# Editing a minibinder against a DUF192 domain-containing protein

The target was a DUF192 domain-containing protein from an Alphaproteobacteria bacterium.

Target sequence: MSTLLALLLSMPALASDRTTVEIRRADKSVASFKAELATDPDSRARGLMFRKKLASNAGMLFVYDEPGRRAFWMKNTLIPLDMLFFNQKGELVYIHSEATPEDLTPLGPNRNDICAILEIAGGQAARQKIKVGDRLVVENGNACLP

Starting binder sequence: QAMGNLSKEELLEYLGLIYKKLALKNKKNKKSKEKVRKEFEEKMKKIEELFGSDVFEDPEFQKKLDEILAEIEKEVNQ

Structure prediction before any mutation:
């Protein structure tokens, strides 16, 4: 009884927690977001489905264990989103601005080196002056985003 | 949200849904069948870029896709 309780109490939280995500601009300034993490296939497929609102400083960071080709869509997604695609160096290589709610058209760059995607409220990339070439900085990296 | 990796069968099903949506929308707007096919081909190019062209070059895949599109055209135009 005590051993099972101790194990549950000592286990680290699964990757459902929020993390601070910074986007470093060319002039070294940063845009900052508090992002939920999607680190497994089920959480990445669900994403921000059915959310009716997303705060201007909130987002979701989709994280993969290795670089690859990533296709995204707005299935069951009720609010417009900006989608920011990062390679294994943490470089922003593609932005899809203001993706249309419920649109099933596949979105993403013609690239095979994507390690992470940040989804934020539609229009925030422009408002925050985030551009291709900017750098992703997260508190904890992984094999794909060290 | 992430689409994940789609099997050939899942991709055919997805392309059929895309075409059906276009065909129904263009029936409401009274657009020609030729225009519907052209719009679908434009969307197909984007999908091919994201999933790789080797699947779309498979003759069996193309045959199944043509069959699915033809069935949708019969269904929508009834």
């Amino acid at each position: 009884m005590s051993t099972l309780l101790a194990l549950l109490l000592s286990m680290p939280a699964l990757a459902s927690d929020r993390t601070t995500v910074e986007i470093r601009r060319a002039d070294k300034s940063v845009a900052s977001f508090k992002a939920e993490l999607a680190t497994d296939p089920d959480s990445r497929a669900r994403g921000l489905m059915f959310r009716k609102k997303l705060a201007s400083n909130a987002g979701m960071l989709f994280v993969y264990d290795e670089p690859g080709r990533r296709a995204f869509w707005m299935k069951n997604t009720l609010i417009p989103l900006d989608m920011l695609f990062f390679n294994q160096k943490g470089e922003l290589v593609y932005i899809h601005s203001e993706a249309t709610p419920e649109d099933l058209t596949p979105l993403g760059p013609n690239r095979n080196d994507i390690c992470a995607i940040l989804e934020i409220a539609g229009g925030q990339a422009a408002r925050q002056k985030i551009k291709v070439g900017d750098r992703l900085v997260v508190e904890n990296g992984n094999a794909c985003l060290p | 949200q992430a689409m994940g990796n789609l099997s050939k069968e899942e991709l055919l099903e997805y392309l059929g849904l895309i075409y059906k949506k276009l065909a129904l929308k263009n029936k409401k707007n009274k657009k020609s069948k030729e225009k519907v096919r052209k719009e679908f081909e434009e969307k197909m190019k984007k999908i091919e870029e994201l999933f790789g062209s080797d699947v779309f070059e498979d003759p069996e895949f193309q045959k199944k896709l043509d069959e699915i599109l033809a069935e949708i055209e019969k269904e929508v135009n009834q």

Every structure and every effect on binding described here was a computational judgment of a predicted interface, not a measurement.

## Step 1: A2E

Following A2E, the complex was predicted to be about as stable as before, so the starting sequence remained the working design. In the binder's N-terminal loop, A2 lay against target R44 and F72, with a main-chain hydrogen bond to R44. Glutamate kept all this and added a salt bridge to R44 and a hydrogen bond to target Y64, while binder F51 lost touch with target A71. The new polar contacts may only have repaid the cost of desolvating the carboxylate.

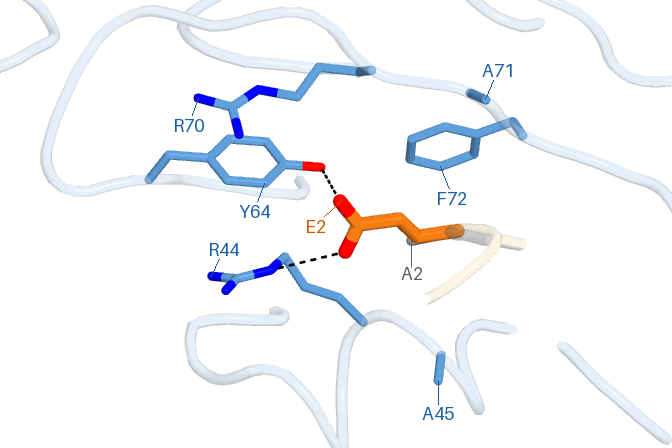
A2E, with the old side chain in gray, the new one in orange and target residues, including R44, Y64 and F72, in blue. These views use one predicted model apiece and draw its polar contacts as dashes; the discussion ignores those that don't recur across predictions.

## Step 2: Q1E

When Q1E was introduced, predicted binding held steady, and the edit was not kept. Binder Q1 nestled against target residues R46 to M49 and hydrogen-bonded to T77, E119 and the backbones of L48 and W73. Glutamate preserved most of that network, although it lost R46 and brought a negative charge near target E119. Its nearly identical shape probably made the charge tolerable.

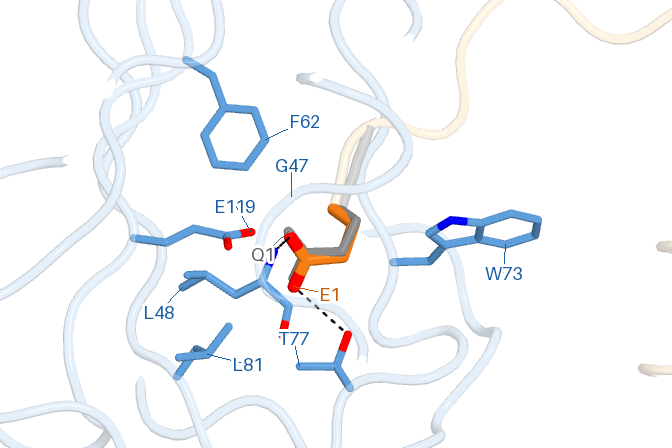
Q1E among target G47, L48, W73, T77 and E119.

## Step 3: A2K

The computed outcome for A2K was a wash, and alanine stayed. Lysine put a positive charge beside target R44, and the binder shifted its pose. Position 2 traded its backbone bond to R44 for one to target R70, and binder Q1 lost part of its hold on target R46 to L48. Binder N5 and L6 picked up contacts along target A71 and F72, which may have compensated.

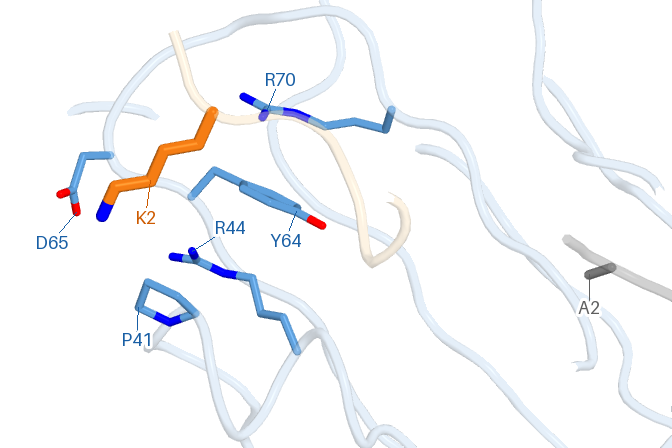
A2K near target R44, Y64 and R70, with the old binder laid onto the new pose.

## Step 4: M3F

What M3F did to modelled binding was essentially nothing, so it was set aside. Binder M3 paired its backbone with that of target A71 and rested against A71, F72, W73 and P106. Phenylalanine reproduced these contacts, while binder F51 came away from A71. This hydrophobic patch apparently had room for a ring without rewarding it.

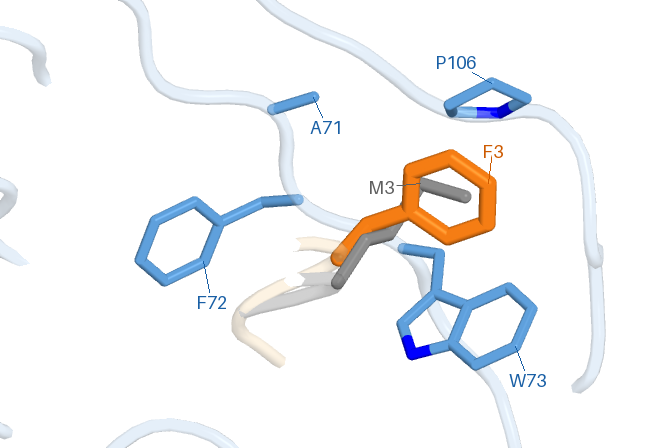
M3F against target A71, F72, W73 and P106.

## Step 5: A2E+E49R

Introducing A2E+E49R left predicted binding where it was, and neither edit was taken up. Binder E2 again engaged target R44 and Y64, and binder F51 again lost target A71. Position 49, in the binder's second helix, bonded to target R69 through its own backbone both before and after, which may be why reversing its charge seemed to matter so little.

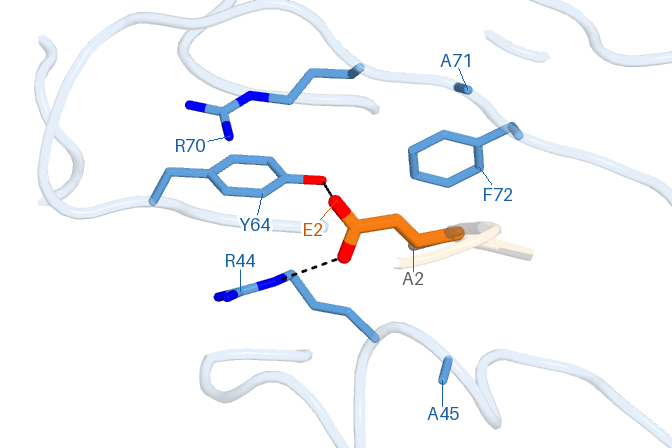
The A2E edit of this pair, with target R44, Y64 and F72.

## Step 6: M3L

M3L gave a binder predicted to be on par with the working design, which kept its methionine. Leucine held the same backbone bond and touched the same target patch, although in the first helix binder Y14 and I18 lost their packing against target L104, and Y14 also against P106. With methionine, phenylalanine and leucine faring alike, hydrophobic character seemed to count for more here than exact shape.

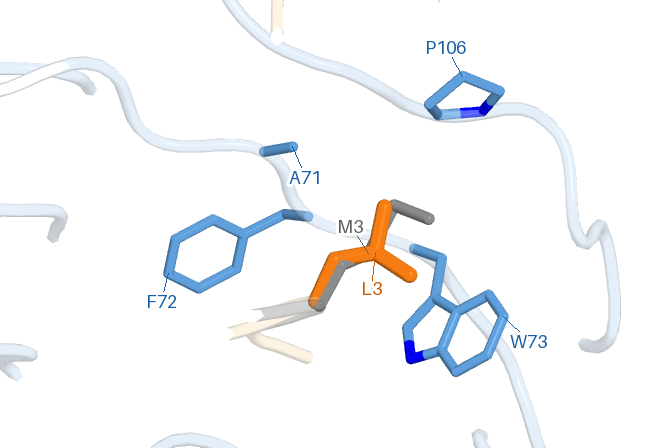
M3L beside target A71, F72, W73 and P106.

## Step 7: Y14M+I18E

After Y14M+I18E, the modelled complex was about equally stable, and the pair was dropped. In the first helix, binder Y14 had leaned on target W73, L104 and P106 and hydrogen-bonded to the L104 backbone; methionine kept only W73 and P106. Binder E18 retained isoleucine's contact with L104 and gained a bond to the backbone of target T105, but sat near the like charge of target D103. Gains and losses may have cancelled, though neither edit was tried alone.

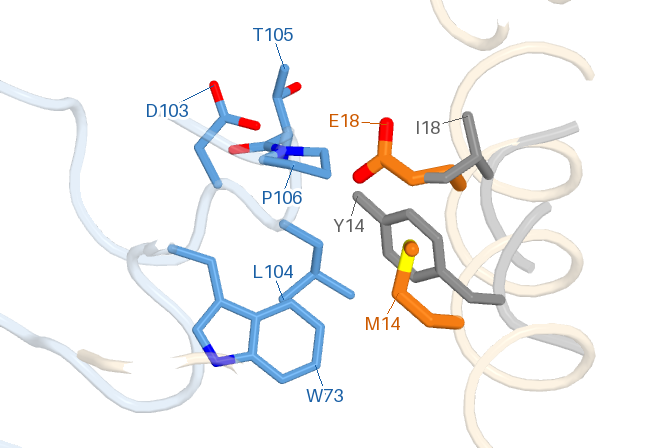
Y14M+I18E with target W73 and D103 through P106.

## Step 8: K43V

When K43V went into the working design, predicted binding improved, and the edit was carried forward. In the second helix, binder K43 had only grazed target T105, and valine merely brushed P106. The clearer change came a turn along the helix, where binder K46 now lay against P106 and hydrogen-bonded to the backbone of target G108, while binder Y14 gave up P106. A compact, nonpolar side chain plausibly let the helix settle more closely onto this target loop.

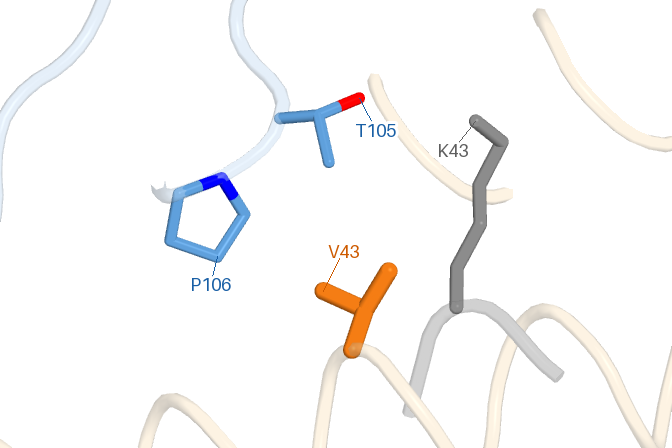
K43V next to target T105 and P106.

## Step 9: A2E+K21Q

Against the working design, the computed outcome for A2E+K21Q was a gain, and both edits were kept. Binder E2 made its familiar salt bridge to target R44 and hydrogen bond to Y64, this time with no loss at binder F51. In the first helix, K21 had skimmed target L104, whereas glutamine lightly touched D103, L104 and T105. A2E had been neutral before V43 was present and K21Q was never tried alone, so the credit could not be assigned to either.

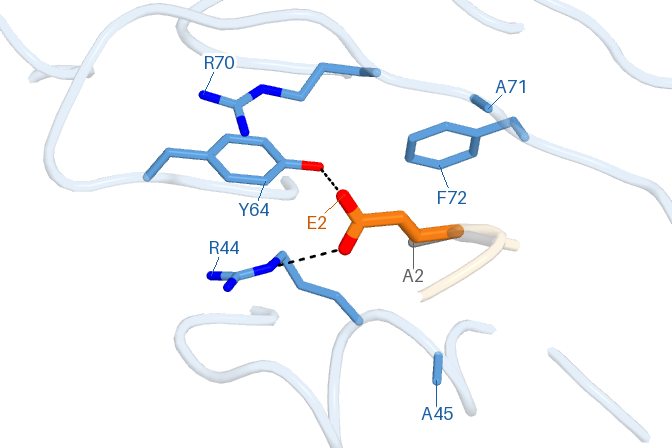
The A2E edit of this pair, among target R44, Y64, R70 and F72.

## Step 10: E39Q

E39Q did essentially nothing to predicted binding and was not retained. Neither glutamate nor glutamine at this second-helix position made lasting contact with the target, so removing the charge presumably had little to act on.

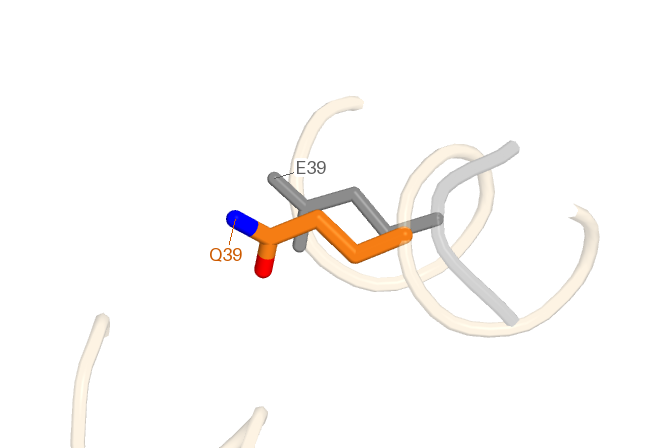
E39Q, with no target residue close enough to be drawn.

## Step 11: F51V

Introducing F51V left modelled binding intact, and the working design stayed as it was. Binder F51, in the second helix, had rested on target A71, which the shorter valine scarcely reached. That contact had also vanished in several earlier neutral steps, suggesting that it contributed little.

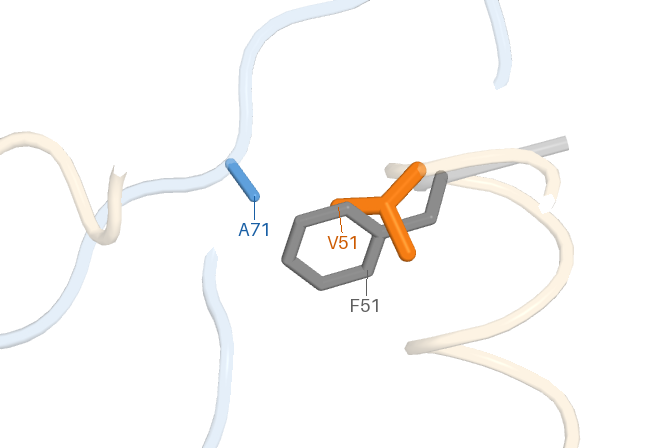
F51V near target A71.

## Step 12: Q1D

Q1D gave a predicted poorer binder than the working design, so glutamine stayed. Aspartate still touched target M49 and hydrogen-bonded to W73 and T77, but it lost R46, G47 and L48, including the bond to the L48 backbone. Elsewhere, binder Q21 gained a bond to the backbone of target L104, and binder L50 lost target L107. Since glutamate had been tolerated earlier, the likelier problem was reach rather than charge, aspartate being one methylene shorter.

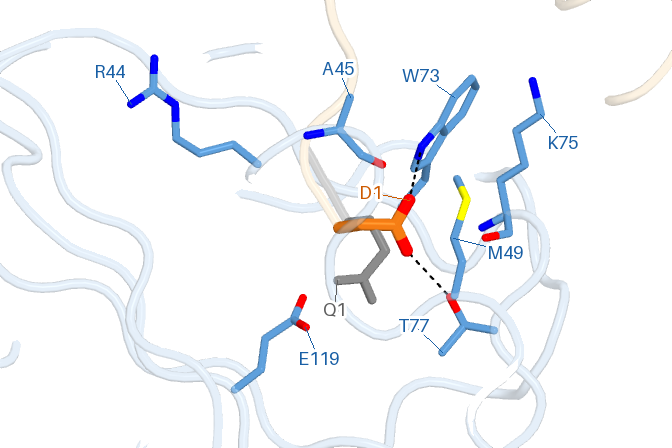
Q1D with target M49, W73, T77 and E119.

## Step 13: G4P

Following G4P, the complex was predicted to be more stable, and proline joined the working design. G4, in the binder's N-terminal loop, had made no persistent contact, whereas the proline ring sat against target W73. Proline also restricts the backbone where glycine leaves it free, so it may have helped hold the preceding residues in their bound conformation.

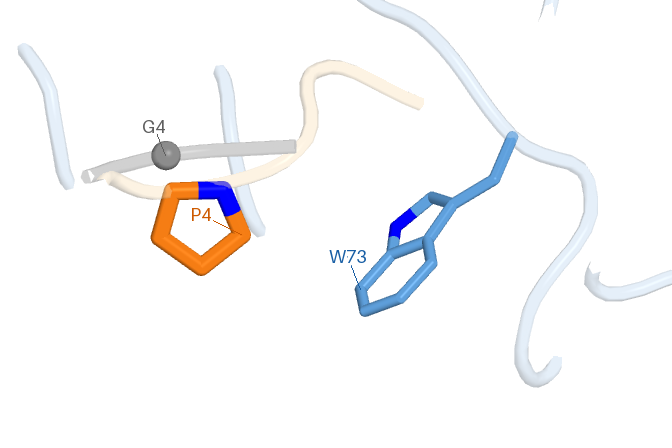
G4P beside target W73.

## Step 14: R37E

With R37E introduced, computed binding held steady, and arginine was left in place. This second-helix position had no consistent contact with the target in either form, which probably explained why even a charge reversal went unnoticed.

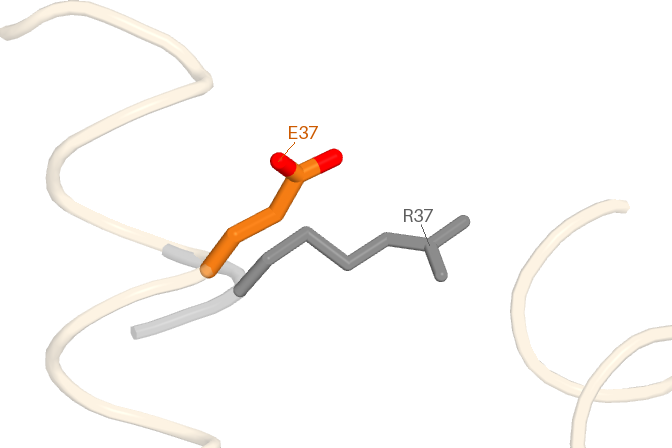
R37E, with no target residue near enough to appear.

## Step 15: L50Q

The predicted outcome for L50Q was a large loss, and the edit was discarded. From the second helix, binder L50 had bridged target A71, on a strand, and P106 and G108, on the neighbouring loop. Glutamine touched target R69 and A71 but let go of the loop, and binder K46 lost its hydrogen bond to G108. A polar amide apparently could not stand in for leucine as a hydrophobic anchor for this part of the helix.

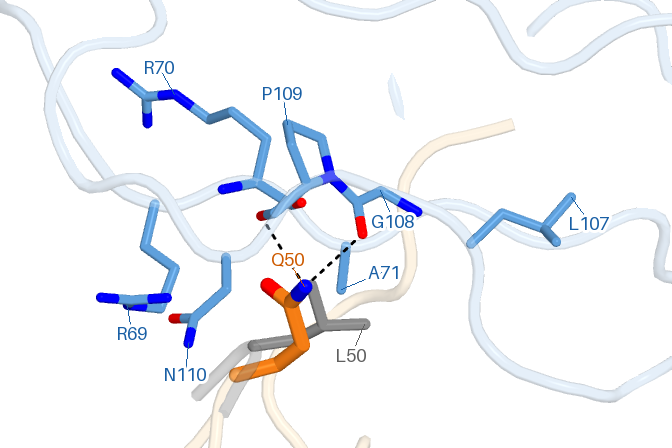
L50Q among target R69, A71, L107 and G108.

## Step 16: Q1W+L17F

What Q1W+L17F did to predicted binding was reduce it sharply, and neither edit survived. Tryptophan spread onto target A45, F62 and K75 and kept the main-chain pairing with W73, but gave up glutamine's hydrogen bonds to target L48 and T77 and held E119 only through its own backbone. In the first helix, binder residue 17 touched target L104 as either leucine or phenylalanine. The disrupted polar network was the more obvious suspect, but the two edits were never separated.

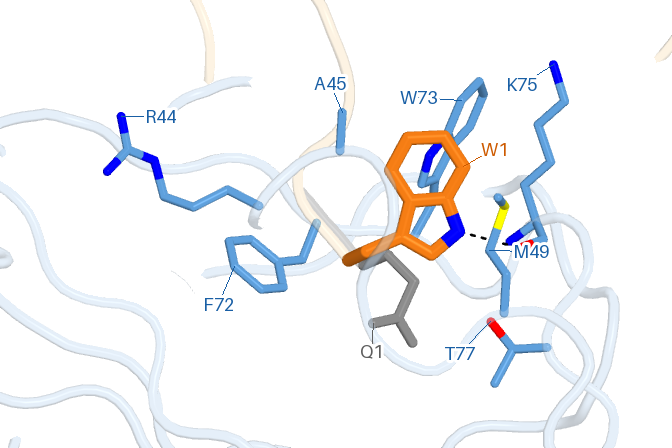
The Q1W edit of this pair, with target A45, M49, W73, K75 and T77.

## Step 17: P4Y

Introducing P4Y lowered computed binding greatly, so proline remained. Tyrosine lay against target W73 as proline had, and the contacts therefore did not explain the drop. With both glycine and tyrosine faring worse, proline's advantage probably came from the way it shaped the binder's loop more than from simply touching W73.

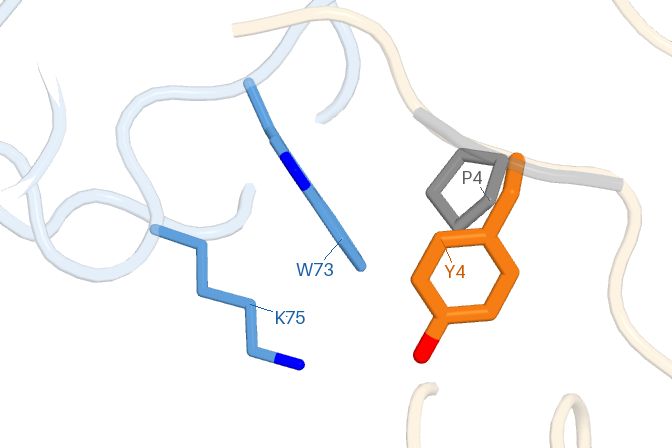
P4Y with target W73 and K75.

## Step 18: I18V

I18V gave a predicted better binder than the working design and was kept. In the first helix, binder I18 had touched target L104 and T105, and valine held only L104. Around it, however, binder Q21 gained a hydrogen bond to the backbone of target E102 and closed against L104, while binder V43 reached T105. Removing a little bulk may have let both helices fit more snugly around the target loop.

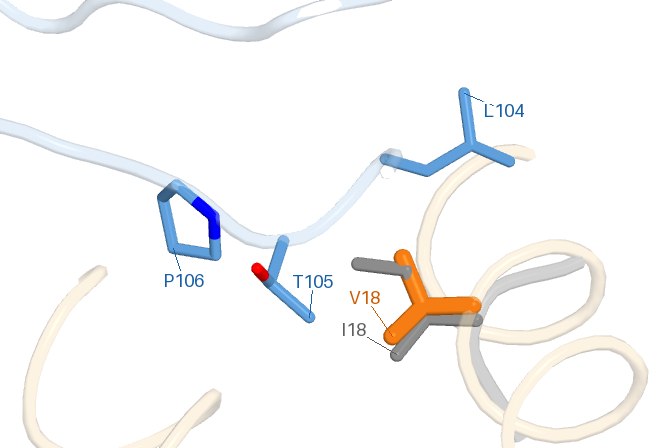
I18V beside target L104, T105 and P106.

## The final design

The best design carried A2E+G4P+I18V+K21Q+K43V. It was predicted to bind far better than the starting sequence, and its interface was modelled with confidence.

Final binder sequence: QEMPNLSKEELLEYLGLVYKQLALKNKKNKKSKEKVRKEFEEVMKKIEELFGSDVFEDPEFQKKLDEILAEIEKEVNQ

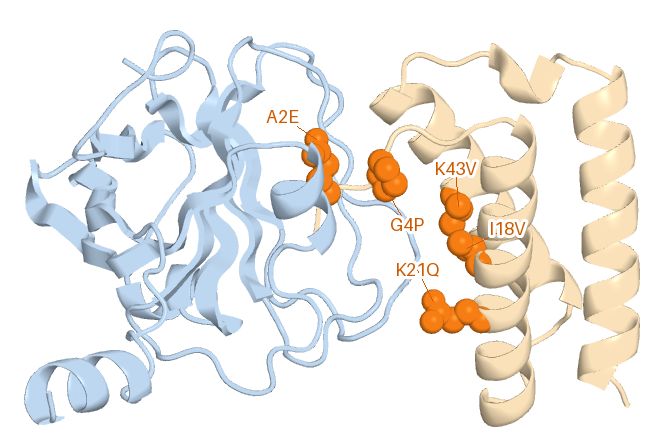
The whole final complex, with the target in pale blue, the binder in pale orange and the side chains that differ from the start as orange spheres.

## What this target wants from a binder

The predictions favored an N-terminal binder loop whose backbone paired with target R44, A71 and W73. Position 1 suited glutamine, or the similarly sized glutamate, reaching target L48 and T77. Glutamate at position 2 complemented target R44 and Y64, though it brought no gain alone. Position 3 accepted each sizeable hydrophobic residue tried, while position 4 clearly preferred proline.

Along the target loop from E102 to G108, the predictions favored a close fit from both binder helices: leucine at position 50 as a hydrophobic anchor, and compact valines at 18 and 43, with Q21 and K46 hydrogen-bonding to the target backbone.

They argued against shortening binder position 1 to aspartate, combining tryptophan there with L17F, giving up the proline at 4, or putting a polar side chain such as glutamine at 50. Charge changes at binder positions 37, 39 and 49, and a smaller side chain at 51, made little predicted difference.